# Mutating a minibinder against a bacterial YceI-like protein

The target is a bacterial lipid/polyisoprenoid-binding YceI-like domain-containing protein.

Target sequence: MKWTIAPSHTSLQLAVKHMAISSVRGQFKRVTGTIETVYDGTLQSIEATIDAASIDTAEAKRDAHLRSPDFLDVEKHPNLIFRSTAIQAKSDGKYLVKGDLTIRDETRPVSFEVETGQLITDPYGNLRAGASTTGKLNRKDWDLSWNMVLKMGALLVGEEVQFTLDVEAYAPVAAPAAA

Starting binder: QNLEPLIPFMFNFFRKNPEYLSLSDKEIDEKIDEIYSYFKKKLPKIKISKEEFQKLFKIVKKKRKEKLARQ

The predicted pose of the binder on its target:
């Protein structure tokens, strides 16, 4: 069964420590993708696309720099891409998800725990489900270490990125004719 | 007829309402009108007879119980 990620109800929040005493917080405002489940609703595969230009730290000069060739380089690399490679059910609604995360031109294996919510129906006759995950990534694994050399100092911004991803996805209750 | 969304929604029902796993086939038959009405309200676009629904509901209950016994 195929599910579509609802970008308007999906949130990807980020945090990176600054000078060990505070955090720089941001988000990616647009996450799209598809999820596949087997007949009992168990997760089978996940493909997520994050609009790199949607990075928002509520500071315009920082956001412009994060989009520049010195960091995300969104003109050349408009998307961050996640593709699952293995999904292990731990218990009902709890999974260990492994996959490949591509940022810019670097693809690295990542692993995180996903909790799924209950299935509900919406007024439009679709199934809806939520999923959430929290985790940590080291941005150096994608060679994202540019900004610390000249303007902010390499020692002032942490390499660890903490993230919280809350996904809502929907699936049609009546399958459309093969169109 | 396309029943694809009904099956995962039934599995979710048993996950949310585990007391229904303990019902006998006779107890399901006694409650089938209420159960069928609930699913028809939640999934009004699916076309399934009560008799087909009842058979499917018992199959999904059995498969859910088997899955739990393996864990």
């Amino acid at each position: 069964m195929k599910w579509t990620i609802a970008p308007s109800h999906t949130s990807l929040q980020l945090a990176v420590k600054h000078m060990a005493i505070s955090s720089v917080r941001g988000q990616f405002k647009r996450v799209t993708g598809t999820i596949e489940t087997v007949y009992d609703g168990t997760l089978q595969s996940i493909e997520a696309t994050i609009d790199a230009a949607s990075i928002d730290t509520a500071e315009a000069k920082r956001d412009a720099h994060l989009r520049s060739p010195d960091f995300l380089d969104v003109e050349k690399h408009p998307n961050l891409i996640f593709r699952s490679t293995a999904i292990q059910a731990k218990s009902d609604g709890k999974y260990l998800v492994k996959g490949d995360l591509t940022i810019r031109d670097e693809t690295r294996p990542v692993s995180f725990e996903v909790e799924t919510g209950q299935l509900i129906t919406d007024p439009y006759g679709n199934l809806r489900a939520g999923a959430s995950t929290t985790g940590k990534l080291n941005r150096k694994d994608w060679d994202l270490s540019w900004n610390m050399v000249l303007k902010m100092g390499a020692l002032l911004v942490g390499e660890e990125v903490q993230f919280t991803l809350d996904v809502e996805a929907y699936a049609p209750v009546a399958a459309p004719a093969a169109a | 007829q396309n029943l694809e969304p009904l099956i995962p929604f039934m599995f979710n029902f048993f996950r949310k309402n585990p007391e229904y796993l303990s019902l006998s086939d006779k107890e399901i038959d006694e409650k089938i009108d209420e159960i069928y009405s609930y699913f028809k309200k939640k999934l009004p676009k699916i076309k399934i007879s009560k008799e087909e629904f009842q058979k499917l509901f018992k199959i999904v209950k059995k498969k859910r119980k088997e899955k739990l016994a393996r864990q």

All structures and binding effects here come from computation, not from experiment.

1. Q: What does P8Q do in the binder's first helix? A: Predicted affinity rises. Proline only grazes target M1, Y39, G41 and L119. Glutamine settles against M1, Y39 and G41 and hydrogen bonds to T37 and the backbone of V38. Its longer reach and polar amide probably suit this patch, and removing a proline may also steady the helix. P8Q joins the template, the best design so far.

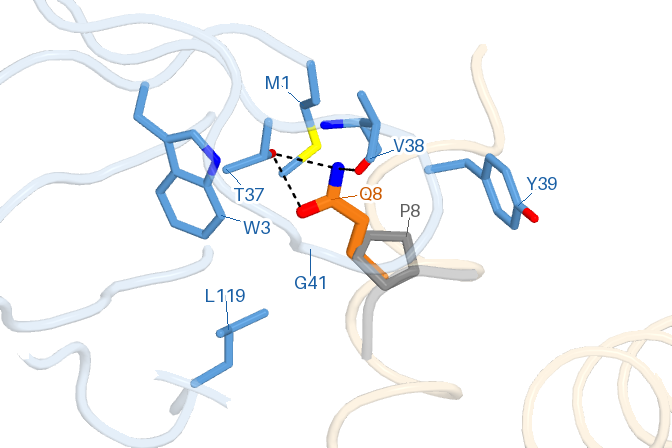
P8Q near target M1, T37, V38, Y39 and G41, with the old side chain gray, the new one orange and target residues blue. These views use one predicted model apiece and draw its polar contacts as dashes; the text follows the consensus of the predictions, so the two can differ.

2. Q: How does F11K, a turn further along, fare? A: Predicted affinity falls sharply. The phenylalanine rests against target Y39 and D40, whereas the lysine variant cannot be placed reliably on the target. Although a positive charge might seem a natural partner for D40, the broad nonpolar ring appears to matter more. F11 stays.

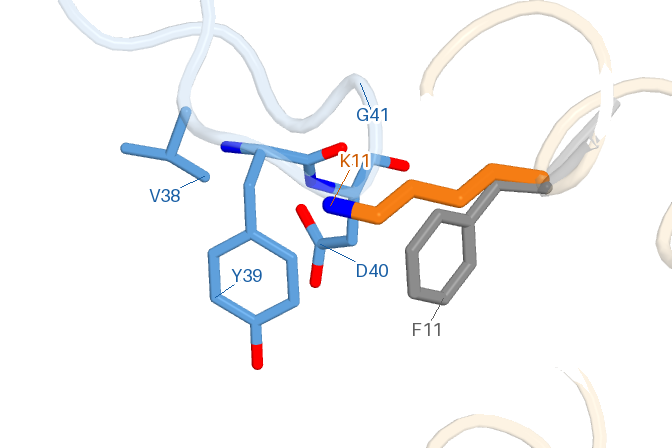
F11K beside target V38, Y39, D40 and G41.

3. Q: What about I46A, in a binder loop? A: Predicted affinity decreases. Isoleucine leans on target V173, which alanine can hardly reach. The shorter side chain probably gives up useful hydrophobic contact, and the template keeps I46.

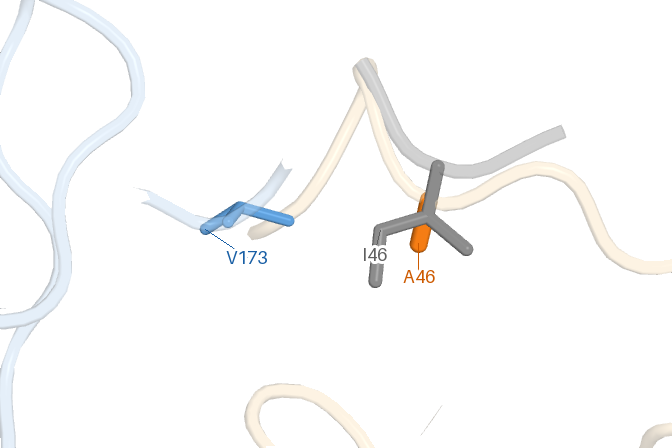
I46A next to target V173.

4. Q: What happens with P5K, early in helix 1? A: The mutation is predicted to be strongly deleterious. P5 nestles among target M1, L127 and V173, and with lysine no dependable complex emerges. A long, charged side chain is likely a poor match for these nonpolar neighbours, so proline remains.

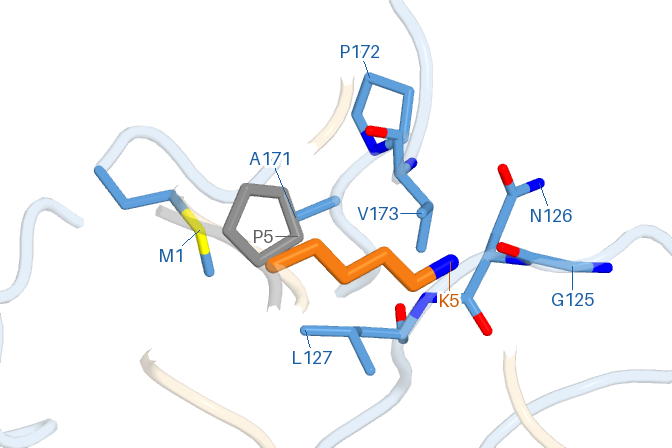
P5K with target M1, L127, P172 and V173.

5. Q: What is the effect of R64A in helix 4? A: Predicted affinity is much lower. Arginine forms a salt bridge with target D92, which alanine cannot do, and the variant's binding mode becomes uncertain. This suggests that the charge pair helps anchor helix 4. The mutation is dropped.

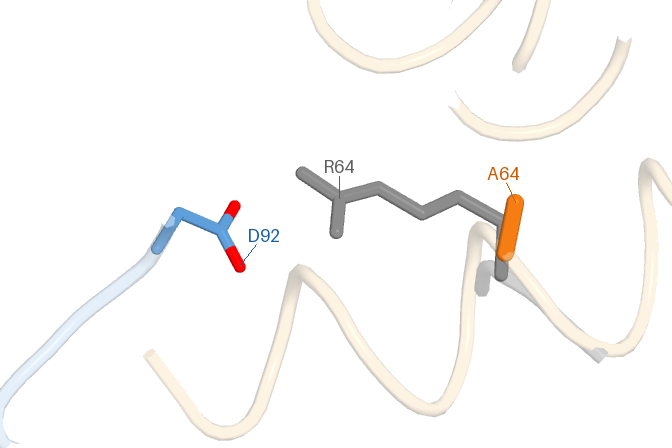
R64A opposite target D92.

6. Q: And K63L, one position earlier? A: Predicted affinity falls steeply, and K63 is retained. The lysine only brushes target Y39, yet the leucine variant has no convincing placement. So faint a contact does not explain so large an effect.

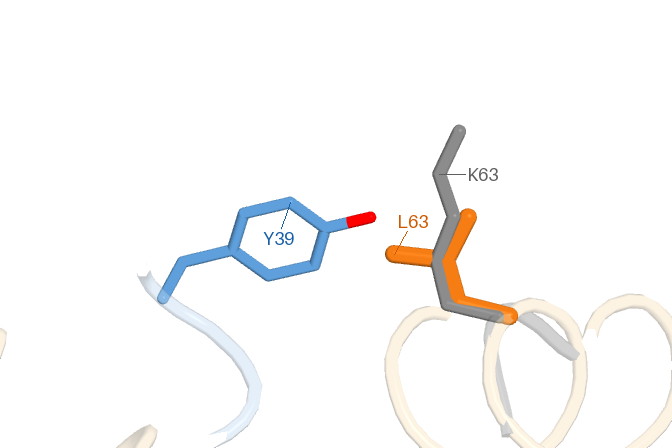
K63L near target Y39.

7. Q: How does R64Y compare with the template? A: Its predicted affinity is lower. The salt bridge to target D92 gives way to a glancing contact, and binder K16 also loses touch with target Q118. Tyrosine is tolerated better than alanine, but its bulk apparently cannot stand in for a positive charge. R64 stays for the next trial.

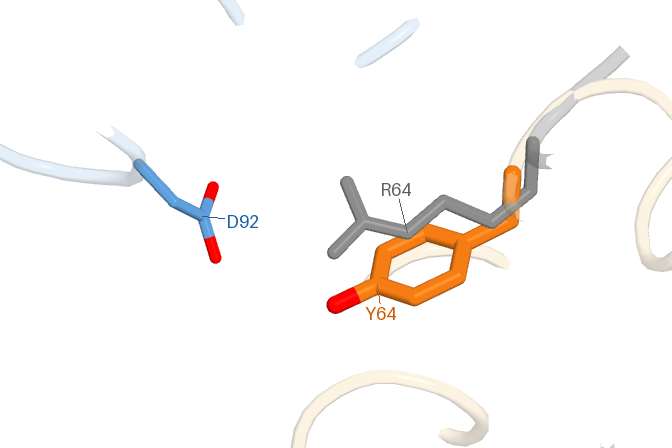
R64Y opposite target D92.

8. Q: What comes of E4I+K42N, in helices 1 and 3? A: Predicted affinity decreases. Isoleucine lies against target M1 as glutamate did, and position 42 keeps its backbone hydrogen bond to target T121. Binder R15 even gains a hydrogen bond to the backbone of target G117. These contacts do not account for the decline, and neither mutation can be singled out. Both are left behind.

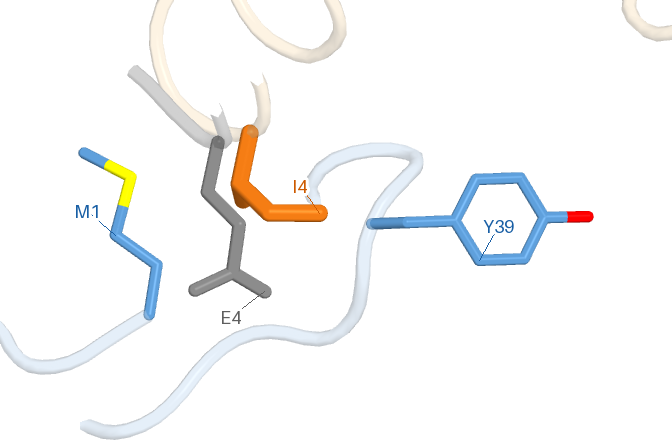
E4I beside target M1 and Y39.

9. Q: What does E4D do by itself? A: It is predicted to be deleterious. Aspartate keeps the charge and the contact with target M1, but elsewhere binder Q8 loses its packing with Y39, R15 its packing with D92, and K45 its hydrogen bond to the backbone of Y124. The shorter side chain may subtly change how the whole binder sits. E4 is kept.

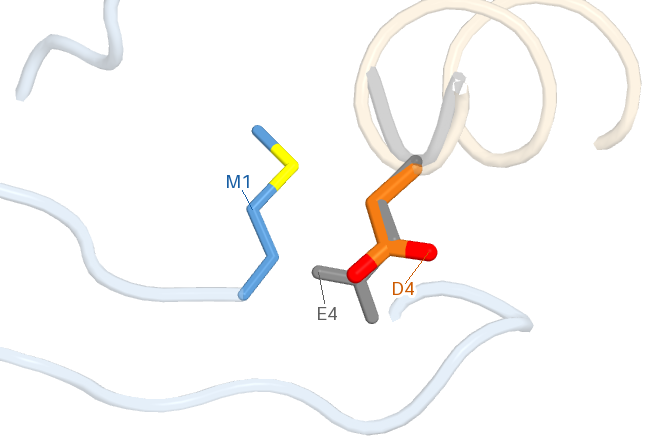
E4D beside target M1.

10. Q: How do R15V+L43R, in helix 1 and a loop, work together? A: Predicted affinity falls a long way. In the template, R15 lies against target D92 and hydrogen bonds to its backbone, while L43 contacts target T121 and V173. The double mutant yields no trustworthy complex. Valine cannot make a side-chain hydrogen bond, and arginine brings charge to a largely nonpolar spot, so either or both could be responsible. Neither is adopted.

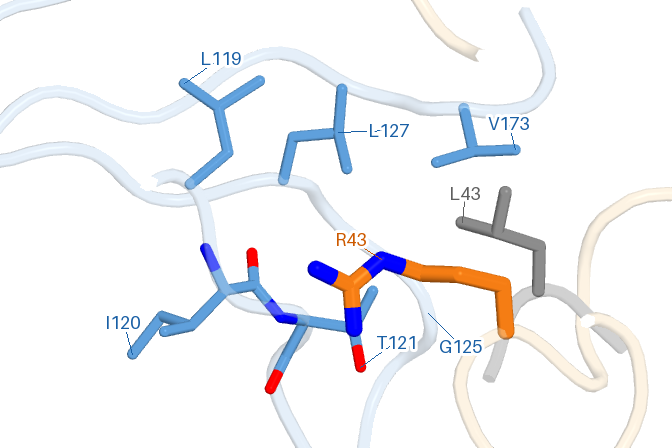
L43R among target L119, T121, L127 and V173.

11. Q: What follows from K16T in helix 1? A: Predicted affinity increases. Threonine rests against target Q118 just as lysine did, so the new contacts lie elsewhere: binder F9 now reaches target I120, and R15 hydrogen bonds to the backbone of G117. The smaller residue may let the helix settle more snugly along this stretch of the target. K16T enters the template.

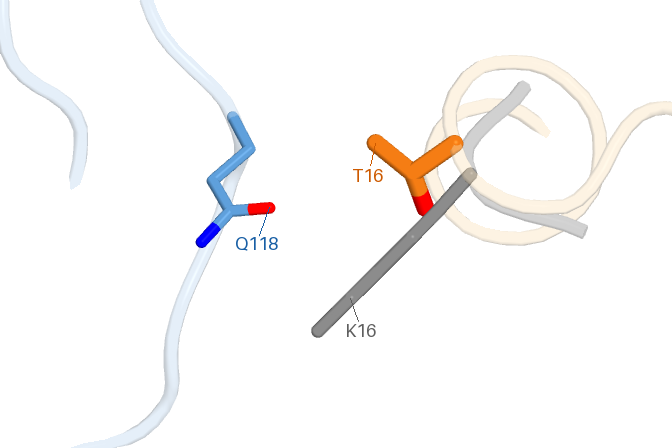
K16T next to target Q118.

12. Q: What is the result of K45A+R64K, in a loop and helix 4? A: The pair is predicted to be beneficial. K45 by now only skims target A174, A175 and P176, and alanine keeps a light touch on A174. Lysine at 64 preserves the salt bridge to target D92. Meanwhile, binder R15 gains a hydrogen bond to target T116, K67 gains packing with D40, and L68 comes to rest on D92. A closer overall fit is plausible, though the credit cannot be divided between the mutations. Both are carried forward.

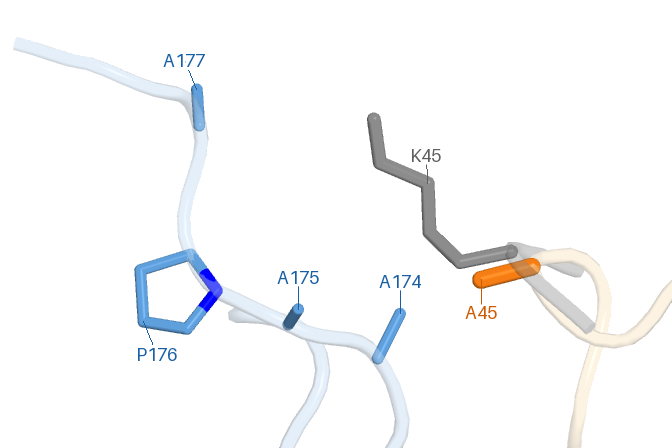
K45A near target A174, A175 and P176.

13. Q: What does K64Y do in this template? A: Predicted affinity is lower. Tyrosine hydrogen bonds to target D92 in place of the salt bridge, and binder R15 and K67 form salt bridges with D92 instead. However, F9 loses its contact with target I120, R15 its hydrogen bond to T116, and L68 its packing with D92. As in trial 7, position 64 seems to prefer a positive charge, even when other residues pair with the aspartate. K64 remains.

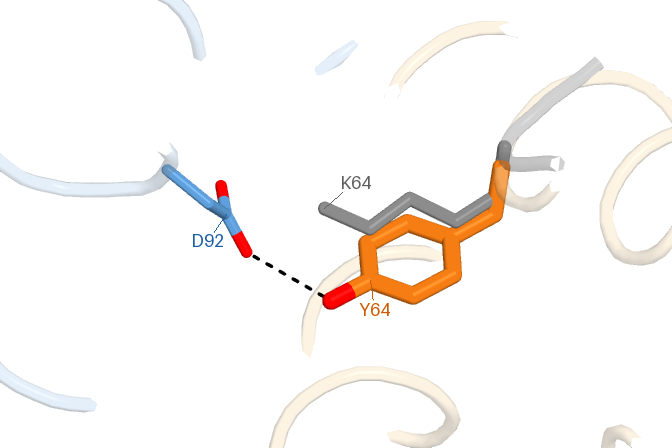
K64Y opposite target D92.

14. Q: What about K63Y+K67H, both in helix 4? A: Predicted affinity decreases greatly, and the variant's position on the target is unresolved. K63 is only marginally in contact with target Y39, but K67 lies along D40, forms a salt bridge with it and hydrogen bonds to T42. Histidine, shorter and mostly uncharged, would struggle to do the same. Still, replacing K63 alone was very costly in trial 6, so K67H cannot simply take the blame. Both lysines stay.

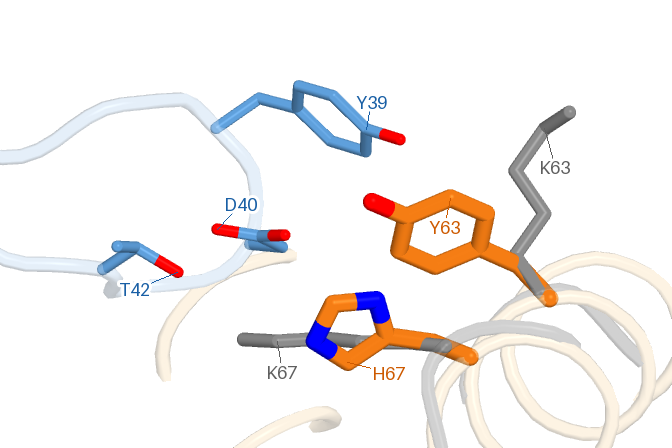
K63Y+K67H near target Y39, D40 and T42.

15. Q: How does P5Y in helix 1 turn out? A: Predicted affinity is far lower. Tyrosine keeps proline's contacts with target M1 and V173, adds L127, A171 and P172, and hydrogen bonds to the backbone of P172. But binder F9 loses L127, and both L43 and I46 lose V173. The large ring probably crowds its neighbours off the patch they share, so a gain at one residue costs the wider interface. P5 is retained.

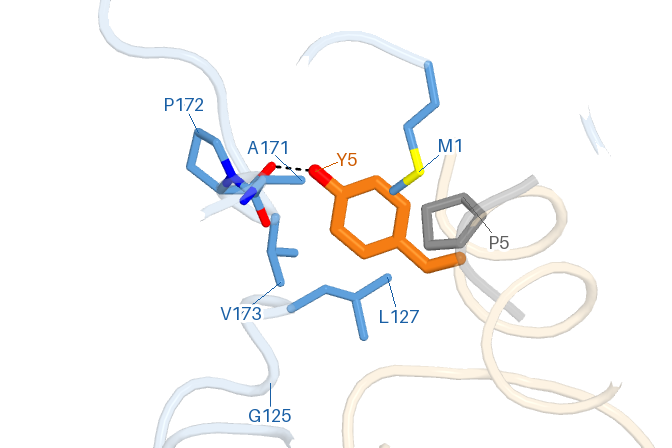
P5Y among target M1, L127, A171, P172 and V173.

The best design overall is the template from trial 12, which carries P8Q+K16T+K45A+R64K. Its modelled interface is confident, and its predicted affinity is much higher than that of the starting binder.

Final binder: QNLEPLIQFMFNFFRTNPEYLSLSDKEIDEKIDEIYSYFKKKLPAIKISKEEFQKLFKIVKKKKKEKLARQ

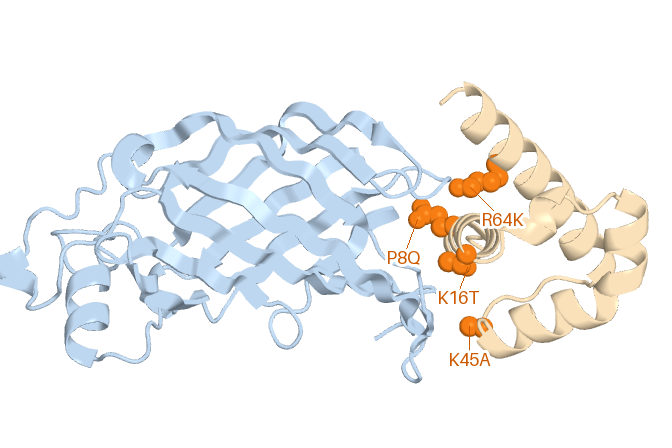
The final complex, with the target pale blue, the binder pale orange and side chains that differ from the start as orange spheres.

What does this target want from a binder? The predictions favor an interface built around helix 1, with a compact proline at 5 against target M1 and V173, a hydrogen-bonding glutamine at 8 for T37 and V38, and an aromatic ring at 11 over Y39 and D40. They prefer glutamate to aspartate at 4 and threonine to lysine at 16. Binder F9 and N12 also contact the target around L119, though neither was varied, and R15 hydrogen bonds to T116 and G117.

In the binder's loop, the predictions favor a sizeable hydrophobic residue at 46, which shares target V173 with L43. In helix 4 they favor lysine or arginine at 64 for target D92, and keeping the lysines at 63 and at 67, the partner of D40. The evidence for 15, 43, 45 and 67 comes only from paired mutations. The changes they disfavor include lysine at 5 or 11, alanine at 46, an uncharged residue at 64, and a bulky ring at 5 that gains contacts at its neighbours' expense.